User: The site on ferredoxin:thioredoxin reductase mixes acidic and basic side chains with nonpolar groups and exposed loop backbone. How can a minibinder cover such a surface without leaving polar groups unpaired?

Target sequence: MKKKTPADARRFVEMVASHQGWELNPDKAFLTDIVDGLAANFNRYGYFLCPCRDGSGTREHDKDIICPCDYNVRDQEEYGHCFCGLFLDARFKASGKPVRQIPERRPEELDTPPHE

Starting binder, 94 residues: SPADGLSNDELVDLYALMVRIARRNPRADYLTSHNLQMPAFKAMVDVLDAEPGSPEAARARRQFIAALVDFAAEVERIAGISLEELVARVKRAR

Here is the predicted structure of the unmutated complex.
């Protein structure tokens, strides 16, 4: 499996934002952390697993939280941005309102159980 | 700290438990939680990537424990669960 750099992950999130009509978080340090985390997860698992959540490490179980996660659209509609704060609705970004903690939309039964 | 006695696998489980608690707690502050979780995440990756038994692995483990202790303080603040209890939960699950 070919390794991906942070630059590759940055290009990926920019492409996703462009295709969806979403904006990226304007906080450069935050964006760098998330991009680095996506690259690390790709290199470990073979897919861009969300670095802000705990995944199982299997694609089948993690598919709802592979970037962009399944919850993005509804979170952006309701709160202006996704749970991780990576992607913003364009009107929300233009508003200048800060990204905030929002409720986790992922069903709790999909969380990895603490068994080890 | 209570985390010093955990294996690397148990430290990973401790990280995962704290993420689950913090991400679902409405008292969490977005930037505070991110700034504590992401250093722990990066330290975890370093532990998992390091050659077992190397000086790099030992350094990575120390950094991971330190980041977990910092993150655990925030978990305790928002959820009322001490690091000792978190460690106990990790050990019980095994």
């Amino acid at each position: 499996m070919k390794k991906k750099t942070p630059a590759d992950a940055r290009r990926f999130v920019e492409m996703v934002a462009s295709h969806q009509g979403w904006e990226l978080n304007p906080d450069k340090a935050f964006l760098t952390d998330i991009v680095d985390g996506l690259a690390a997860n790709f290199n470990r698992y073979g897919y861009f697993l969300c670095p802000c959540r705990d995944g199982s490490g299997t694609r089948e179980h993690d598919k709802d939280i592979i970037c962009p996660c399944d919850y993005n659209v509804r979170d952006q509609e309701e709160y202006g941005h996704c749970f991780c704060g990576l992607f913003l609705d364009a009107r929300f970004k233009a508003s200048g309102k800060p990204v905030r903690q929002i409720p986790e939309r992922r069903p709790e039964e999909l969380d990895t159980p603490p068994h080890e | 700290s209570p985390a010093d006695g955990l294996s690397n696998d148990e430290l990973v489980d401790l990280y995962a438990l704290m993420v689950r608690i913090a991400r679902r707690n409405p008292r969490a502050d977005y930037l505070t939680s991110h700034n504590l979780q992401m250093p722990a995440f990066k330290a975890m990756v370093d532990v998992l990537d390091a050659e077992p038994g190397s000086p790099e692995a030992a350094r990575a483990r120390r950094q991971f424990i330190a980041a977990l202790v910092d993150f655990a303080a925030e978990v305790e603040r928002i959820a009322g669960i001490s690091l000792e209890e978190l460690v106990a939960r990790v050990k019980r699950a095994r």

Advisor: It has to compensate for the water it displaces, through close packing, hydrogen bonds and matched charges. All structures and binding effects here are computed, not measured. Each round edits the parent sequence, meaning the best binder so far, and is judged against it. The starting binder has no reliably modelled position on the target.

User: What happens in the first round, with binder Asp29 to Leu?

Advisor: Predicted affinity falls, so the edit is dropped. A loop carboxylate becomes a nonpolar side chain, but neither version docks reliably, so contacts cannot explain the loss.

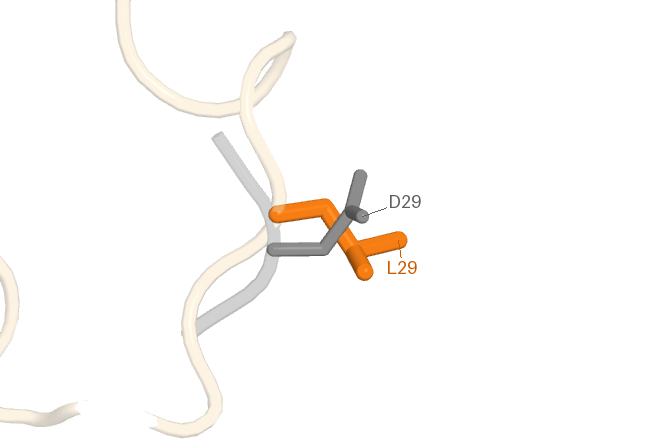
Binder Asp29 to Leu, with the old side chain gray and the new one orange; target residues, blue in close-ups, are too distant to appear here. Throughout, dashed lines are the polar contacts of just the one model drawn; the text goes by what most predictions agree on, which may be fewer bonds.

User: And binder Gln37 to Ser?

Advisor: This is predicted to weaken binding, and Gln37 stays. Serine shortens a polar side chain in helix 2, though the binder's placement remains too uncertain to identify a lost partner.

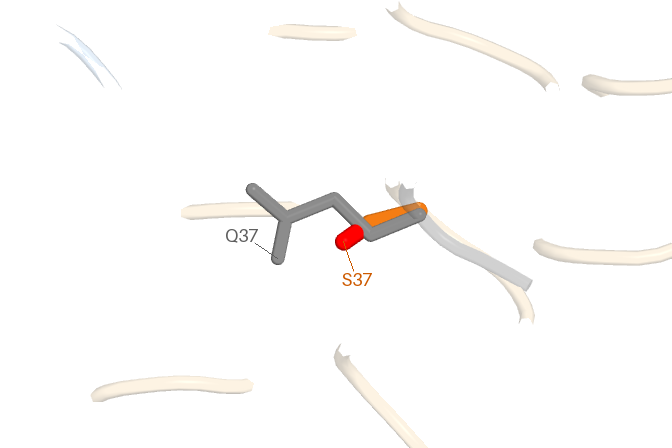
Binder Gln37 to Ser, with the old binder overlaid on the new pose and no target residue near enough to draw.

User: What about binder Arg24 to Val?

Advisor: It is predicted to be deleterious and is discarded. Helix 1 trades a long, positive side chain for a short, branched one. With no dependable complex, the cause stays open.

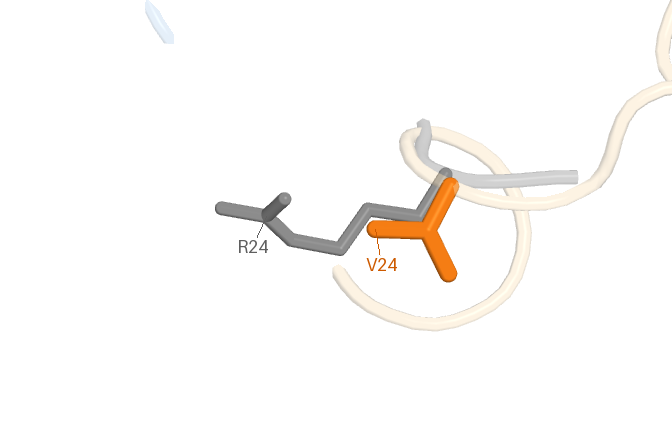
Binder Arg24 to Val, with the old binder superposed on the new pose and no target residue in drawing range.

User: Suppose binder Arg24 to Leu comes with Met38 to Arg?

Advisor: The pair is predicted to bind worse, leaving the parent sequence unchanged. Helix 1 loses a positive charge and helix 2 gains one. Docking is still uncertain, and neither edit can be blamed alone.

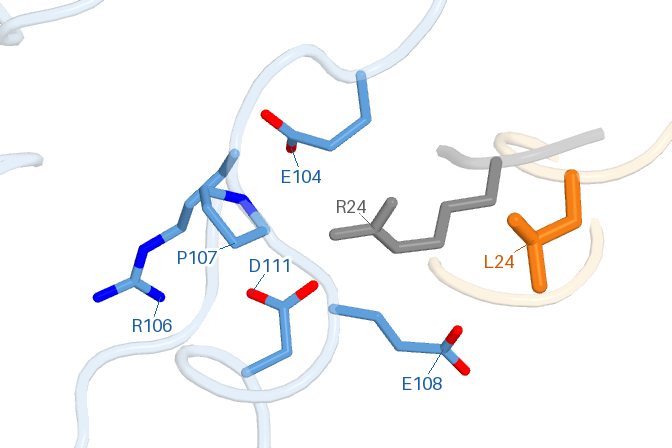
Binder Arg24 to Leu, with target Glu104, Arg106, Glu108 and Asp111.

User: How do binder Met38 to Ala and Lys42 to Gln fare together?

Advisor: They give a predicted loss, and neither is kept. Helix 2 gives up nonpolar bulk and a charge, again without a trustworthy pose to interpret.

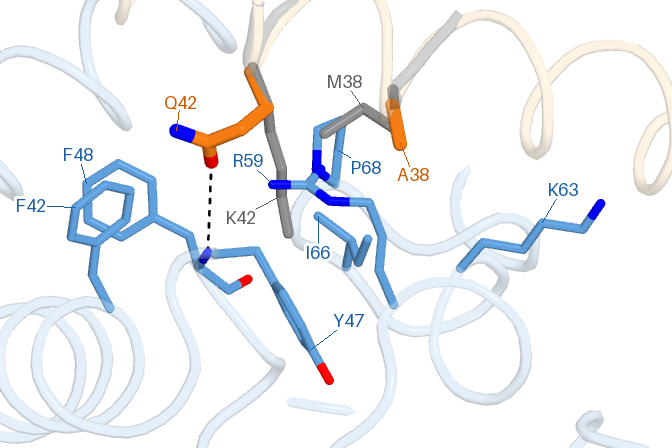
Binder Met38 to Ala and Lys42 to Gln, with the old binder overlaid on the new pose and target residues including Phe42, Tyr47 and Phe48.

User: What does binder Tyr30 to Phe do?

Advisor: Predicted affinity rises sharply, and this becomes the parent sequence. The binder now adopts a well-defined pose, with its Phe30, in helix 2, nestled against target Phe30, Cys84, Val99, Arg100 and Gln101. Only a hydroxyl is removed, which suggests that this partly nonpolar pocket suits a ring without a polar tip.

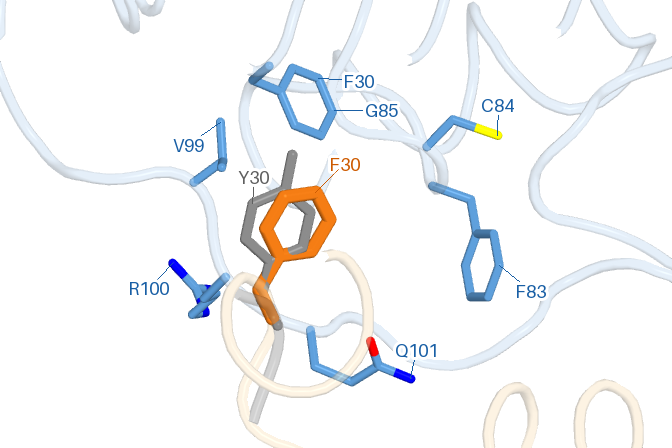
Binder Tyr30 to Phe among target Phe30, Cys84, Val99, Arg100 and Gln101.

User: And binder His34 to Phe?

Advisor: That is predicted to be strongly deleterious, so His34 stays. From helix 2, the histidine lies against target Phe30, Asp33 and Ile34 and hydrogen-bonds to Asp33. Phenylalanine keeps those neighbours and adds target Cys52, while binder Lys42 gains a salt bridge to target Asp36. The new ring cannot supply the hydrogen bond, however, and covering a carboxylate without one is probably costly.

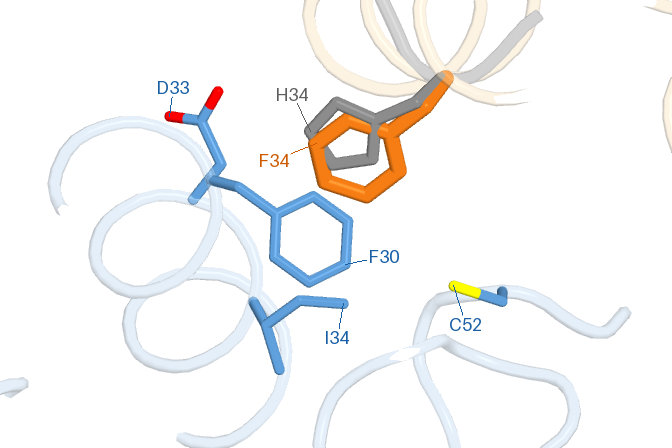
Binder His34 to Phe, with target Phe30, Asp33, Ile34 and Cys52.

User: What follows from binder Phe30 to Met?

Advisor: A large predicted loss follows, and Phe30 is retained. Where the ring sat in the pocket around target Cys84 and Val99, methionine leaves the binder without a reliable pose. Nonpolar character alone seems insufficient, and a flat, rigid shape may be needed.

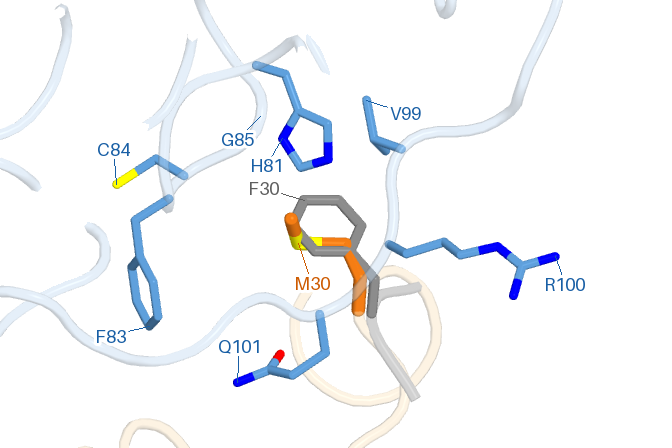
Binder Phe30 to Met, with target Phe83, Cys84, Val99 and Gln101.

User: How about binder Phe30 to Tyr with Leu48 to Ile?

Advisor: This variant is predicted to bind far worse and is set aside. Tyrosine stays near the pocket, hydrogen-bonding to target Asn25 and the backbone of target Cys84. Isoleucine, like leucine, touches target Arg44 from helix 2. However, binder Ala22 and Arg23 lose their backbone hydrogen bonds to target Gln101, and binder Asp49 loses its salt bridge to target Arg44. Accommodating the hydroxyl may shift the binder, consistent with the earlier tyrosine comparison, though isoleucine could contribute.

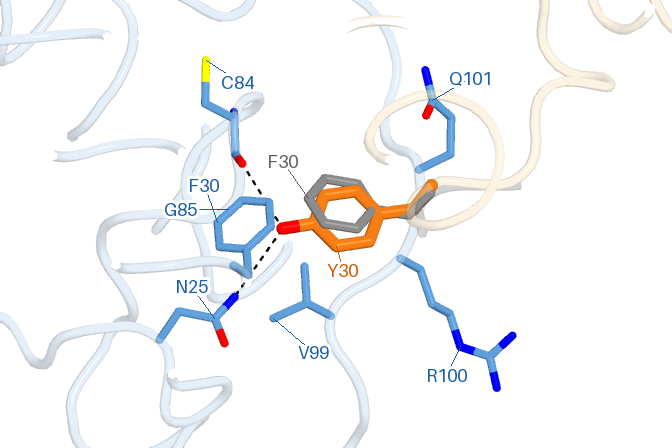
Binder Phe30 to Tyr, with target Asn25, Phe30, Cys84 and Gln101.

User: What is the effect of binder Lys42 to Leu?

Advisor: Binding is predicted to weaken, so lysine remains. It forms a salt bridge from helix 2 to target Asp33, whereas leucine finds no lasting partner. Binder Met38 now touches that aspartate, but packing apparently cannot replace the charge pair.

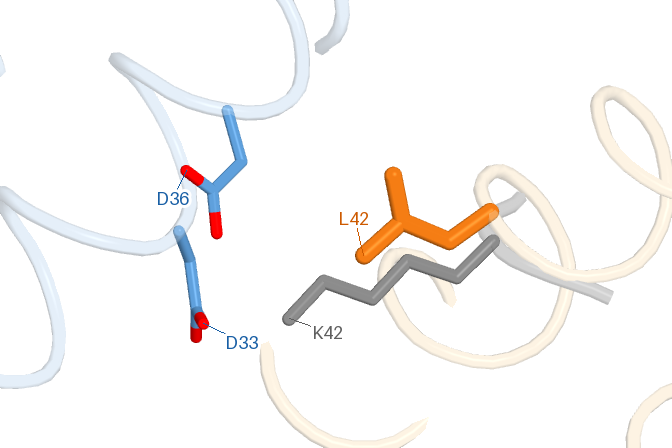
Binder Lys42 to Leu, with target Asp33 and Asp36.

User: And binder Arg20 to Tyr plus Gln37 to Leu?

Advisor: Predicted affinity falls steeply, and both are dropped. In helix 1, Arg20 forms a salt bridge with target Asp54, touches Asp111 and hydrogen-bonds to the Thr112 backbone. Tyrosine instead bonds to target Glu108 and rests against Asp111 and Pro113. Binder Gln37 hydrogen-bonds to the backbone of target Pro51, whereas leucine only grazes that loop. Binder Ala22 also loses its bond to target Gln101. Lost polar pairing is a plausible cause, but the edits' shares are unknown.

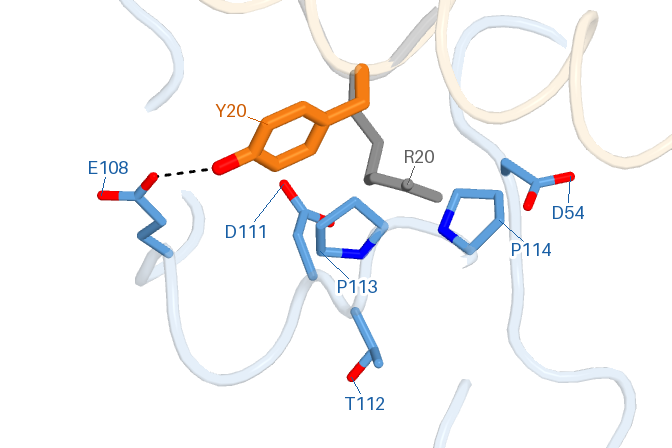
Binder Arg20 to Tyr, with target Asp54, Glu108, Asp111 and Pro113.

User: What about binder Asn25 to Ser?

Advisor: The edit is predicted to be deleterious and is not kept. Either loop residue only brushes target Gln101, so the cause may be indirect. Binder Ala22 loses its backbone bond to that glutamine and binder Ala93 leaves target His115, although binder Met38 meets target Asp33.

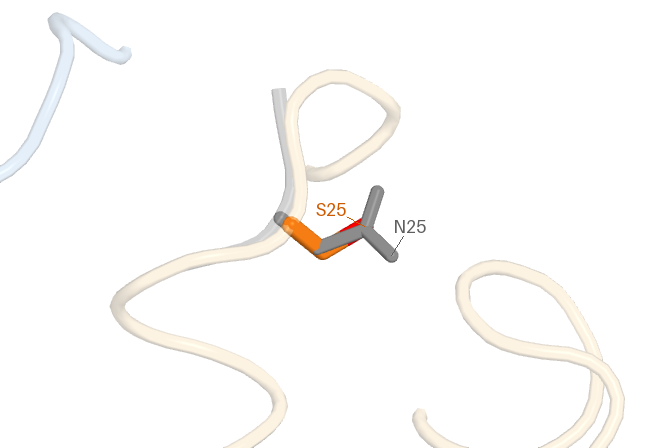
Binder Asn25 to Ser, with no target residue close enough to show.

User: How does a round with binder Ala16 to Gly and Ser33 to Val turn out?

Advisor: It is predicted to strengthen binding, and both edits enter the parent sequence. In helix 1, glycine gives up most of alanine's contact with target Asp54. In helix 2, neither serine nor valine steadily touches the target. Binder Asn25 gains a backbone hydrogen bond to target Gln101, and binder Met38 contacts target Asp33. Meanwhile, binder Arg20, Ala28 and Ala93 lose contacts with target Thr112, Gln101 and Pro114, respectively. The binder may settle differently, but neither edit can take sole credit.

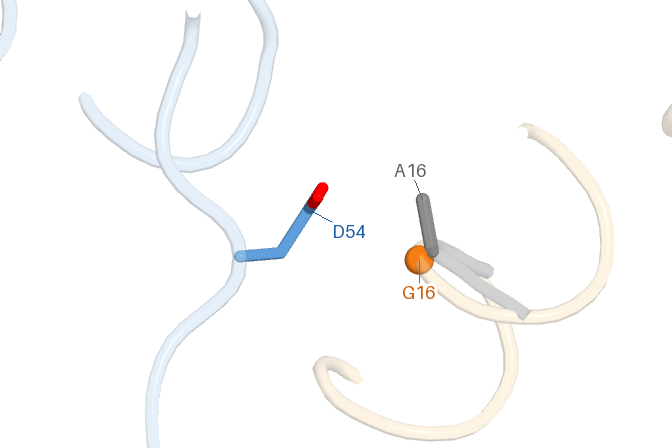
Binder Ala16 to Gly beside target Asp54.

User: And binder Gly16 to Asn?

Advisor: This is predicted to be neutral, so glycine stays. Asparagine restores packing against target Asp54, and binder Arg20 and Ala93 regain their lost contacts, but binder Gln37 loses a hydrogen bond to the backbone of target Cys52. These changes may cancel, and glycine does not appear essential.

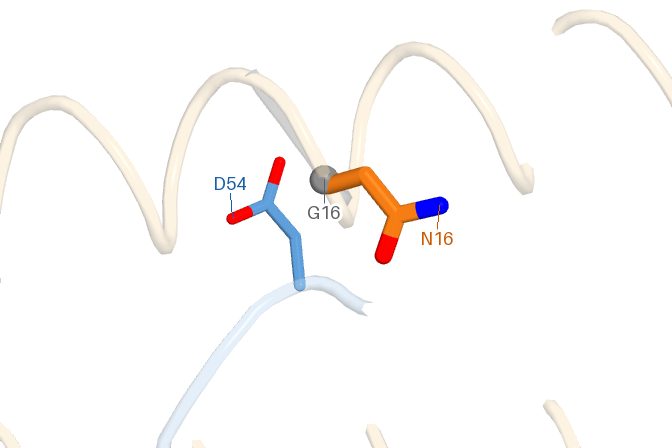
Binder Gly16 to Asn beside target Asp54.

User: What does binder Met44 to Lys do?

Advisor: It is predicted to be beneficial and is carried forward. Neither side chain makes a persistent target contact from this helix 2 position. Elsewhere, binder Gln37 gains packing against target Cys52, and the backbone of binder Leu48 hydrogen-bonds to target Arg44. The effect is presumably indirect, perhaps through how the helix sits.

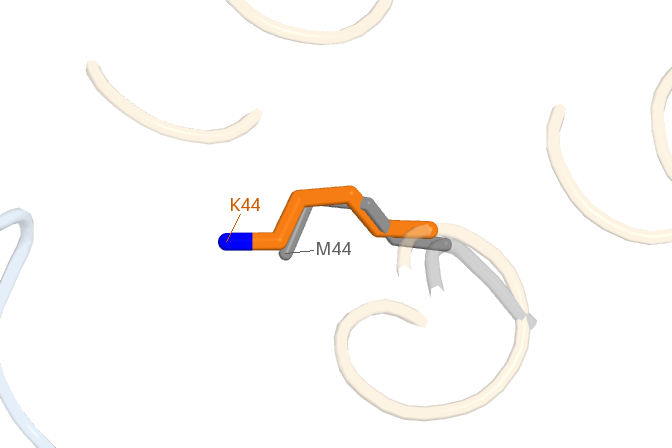
Binder Met44 to Lys, with no target residue within drawing distance.

User: How about binder Asp49 to Glu?

Advisor: Predicted affinity is essentially unchanged, and Asp49 stays. Both acids form a salt bridge from helix 2 to target Arg44, so either length seems acceptable, even though binder Leu48 loses its backbone bond to that arginine.

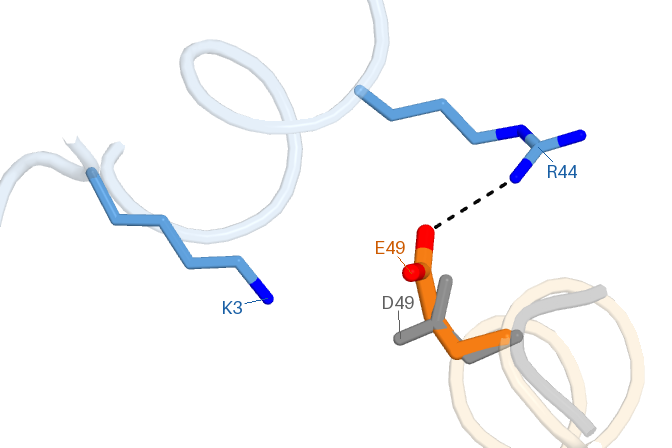
Binder Asp49 to Glu, with target Lys3 and Arg44.

User: And binder Met38 to Arg by itself?

Advisor: It is predicted to bind about as well, so methionine remains. Both lie against target Asp33. Binder Arg23 gains a hydrogen bond to the backbone of target Cys52. Possibly offsetting that, binder His34 and Gln37 lose packing against target Ile34 and Cys52, respectively, and binder Lys42 loses its salt bridge.

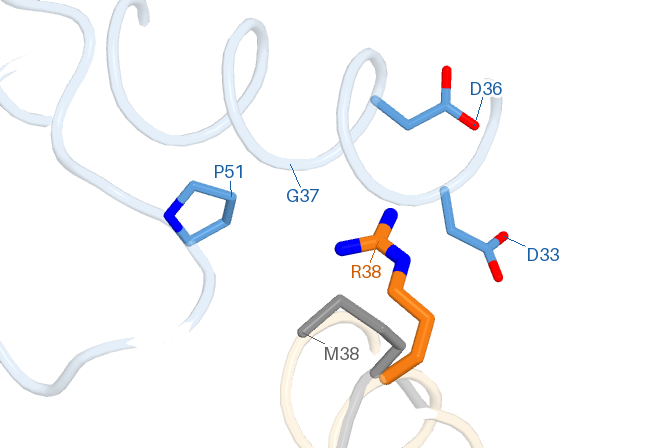
Binder Met38 to Arg, with target Asp33, Asp36, Gly37 and Pro51.

User: What happens with binder Arg94 to Asn?

Advisor: The edit is predicted to be neutral and is not adopted. The terminal arginine has no stable target partner, and asparagine merely skims target His115, suggesting that this position contributes little.

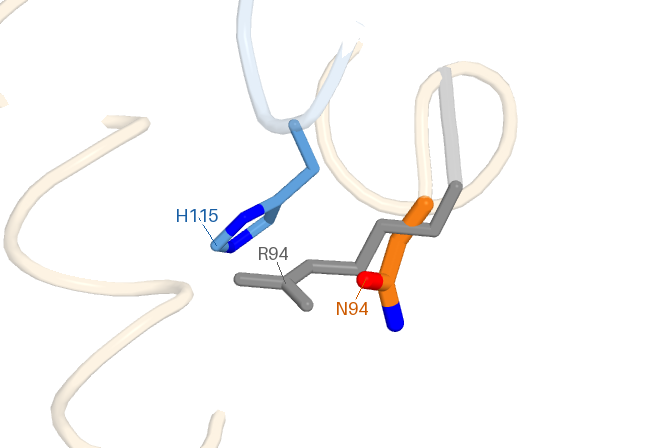
Binder Arg94 to Asn near target His115.

User: Which design ranks highest, and what does this target want from a binder?

Advisor: The best carries Ala16 to Gly, Tyr30 to Phe, Ser33 to Val and Met44 to Lys. It is predicted to bind far better than the start, with a confidently modelled interface.

Its sequence: SPADGLSNDELVDLYGLMVRIARRNPRADFLTVHNLQMPAFKAKVDVLDAEPGSPEAARARRQFIAALVDFAAEVERIAGISLEELVARVKRAR

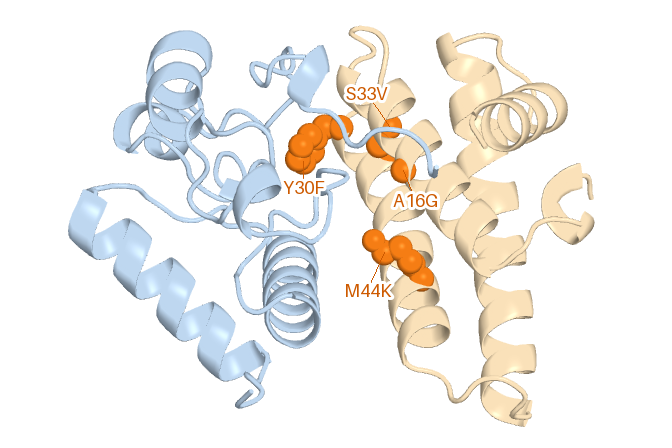
The whole final complex, with the target pale blue, the binder pale orange and side chains that differ from the start as orange spheres.

The predictions favor a plain aromatic ring at binder position 30, seated by target Phe30, Cys84 and Val99, with matched polar groups around it. Single edits support a hydrogen-bonding histidine at binder position 34 and a positive lysine at 42, both facing target Asp33.

The modelled contacts suggest further needs. In helix 2, binder Gln37 bonds to the backbone of target Pro51 and Cys52, while binder Phe41 covers target Gly37, Ala40, Asn41 and Pro51. Binder Leu48 and an acid at 49 meet target Arg44. In helix 1, binder Arg20 and Arg24 pair with target Asp54 and Asp111, and the binder backbone at 22, 23 and the loop position 25 holds target Gln101.

Away from direct contact, the predictions prefer lysine to methionine at binder position 44, and they tolerate asparagine at 16 or 94 and arginine at 38. They argue against adding a hydroxyl to the binder's Phe30 ring, replacing it with a flexible chain, or putting nonpolar side chains where the target's carboxylates need a polar partner.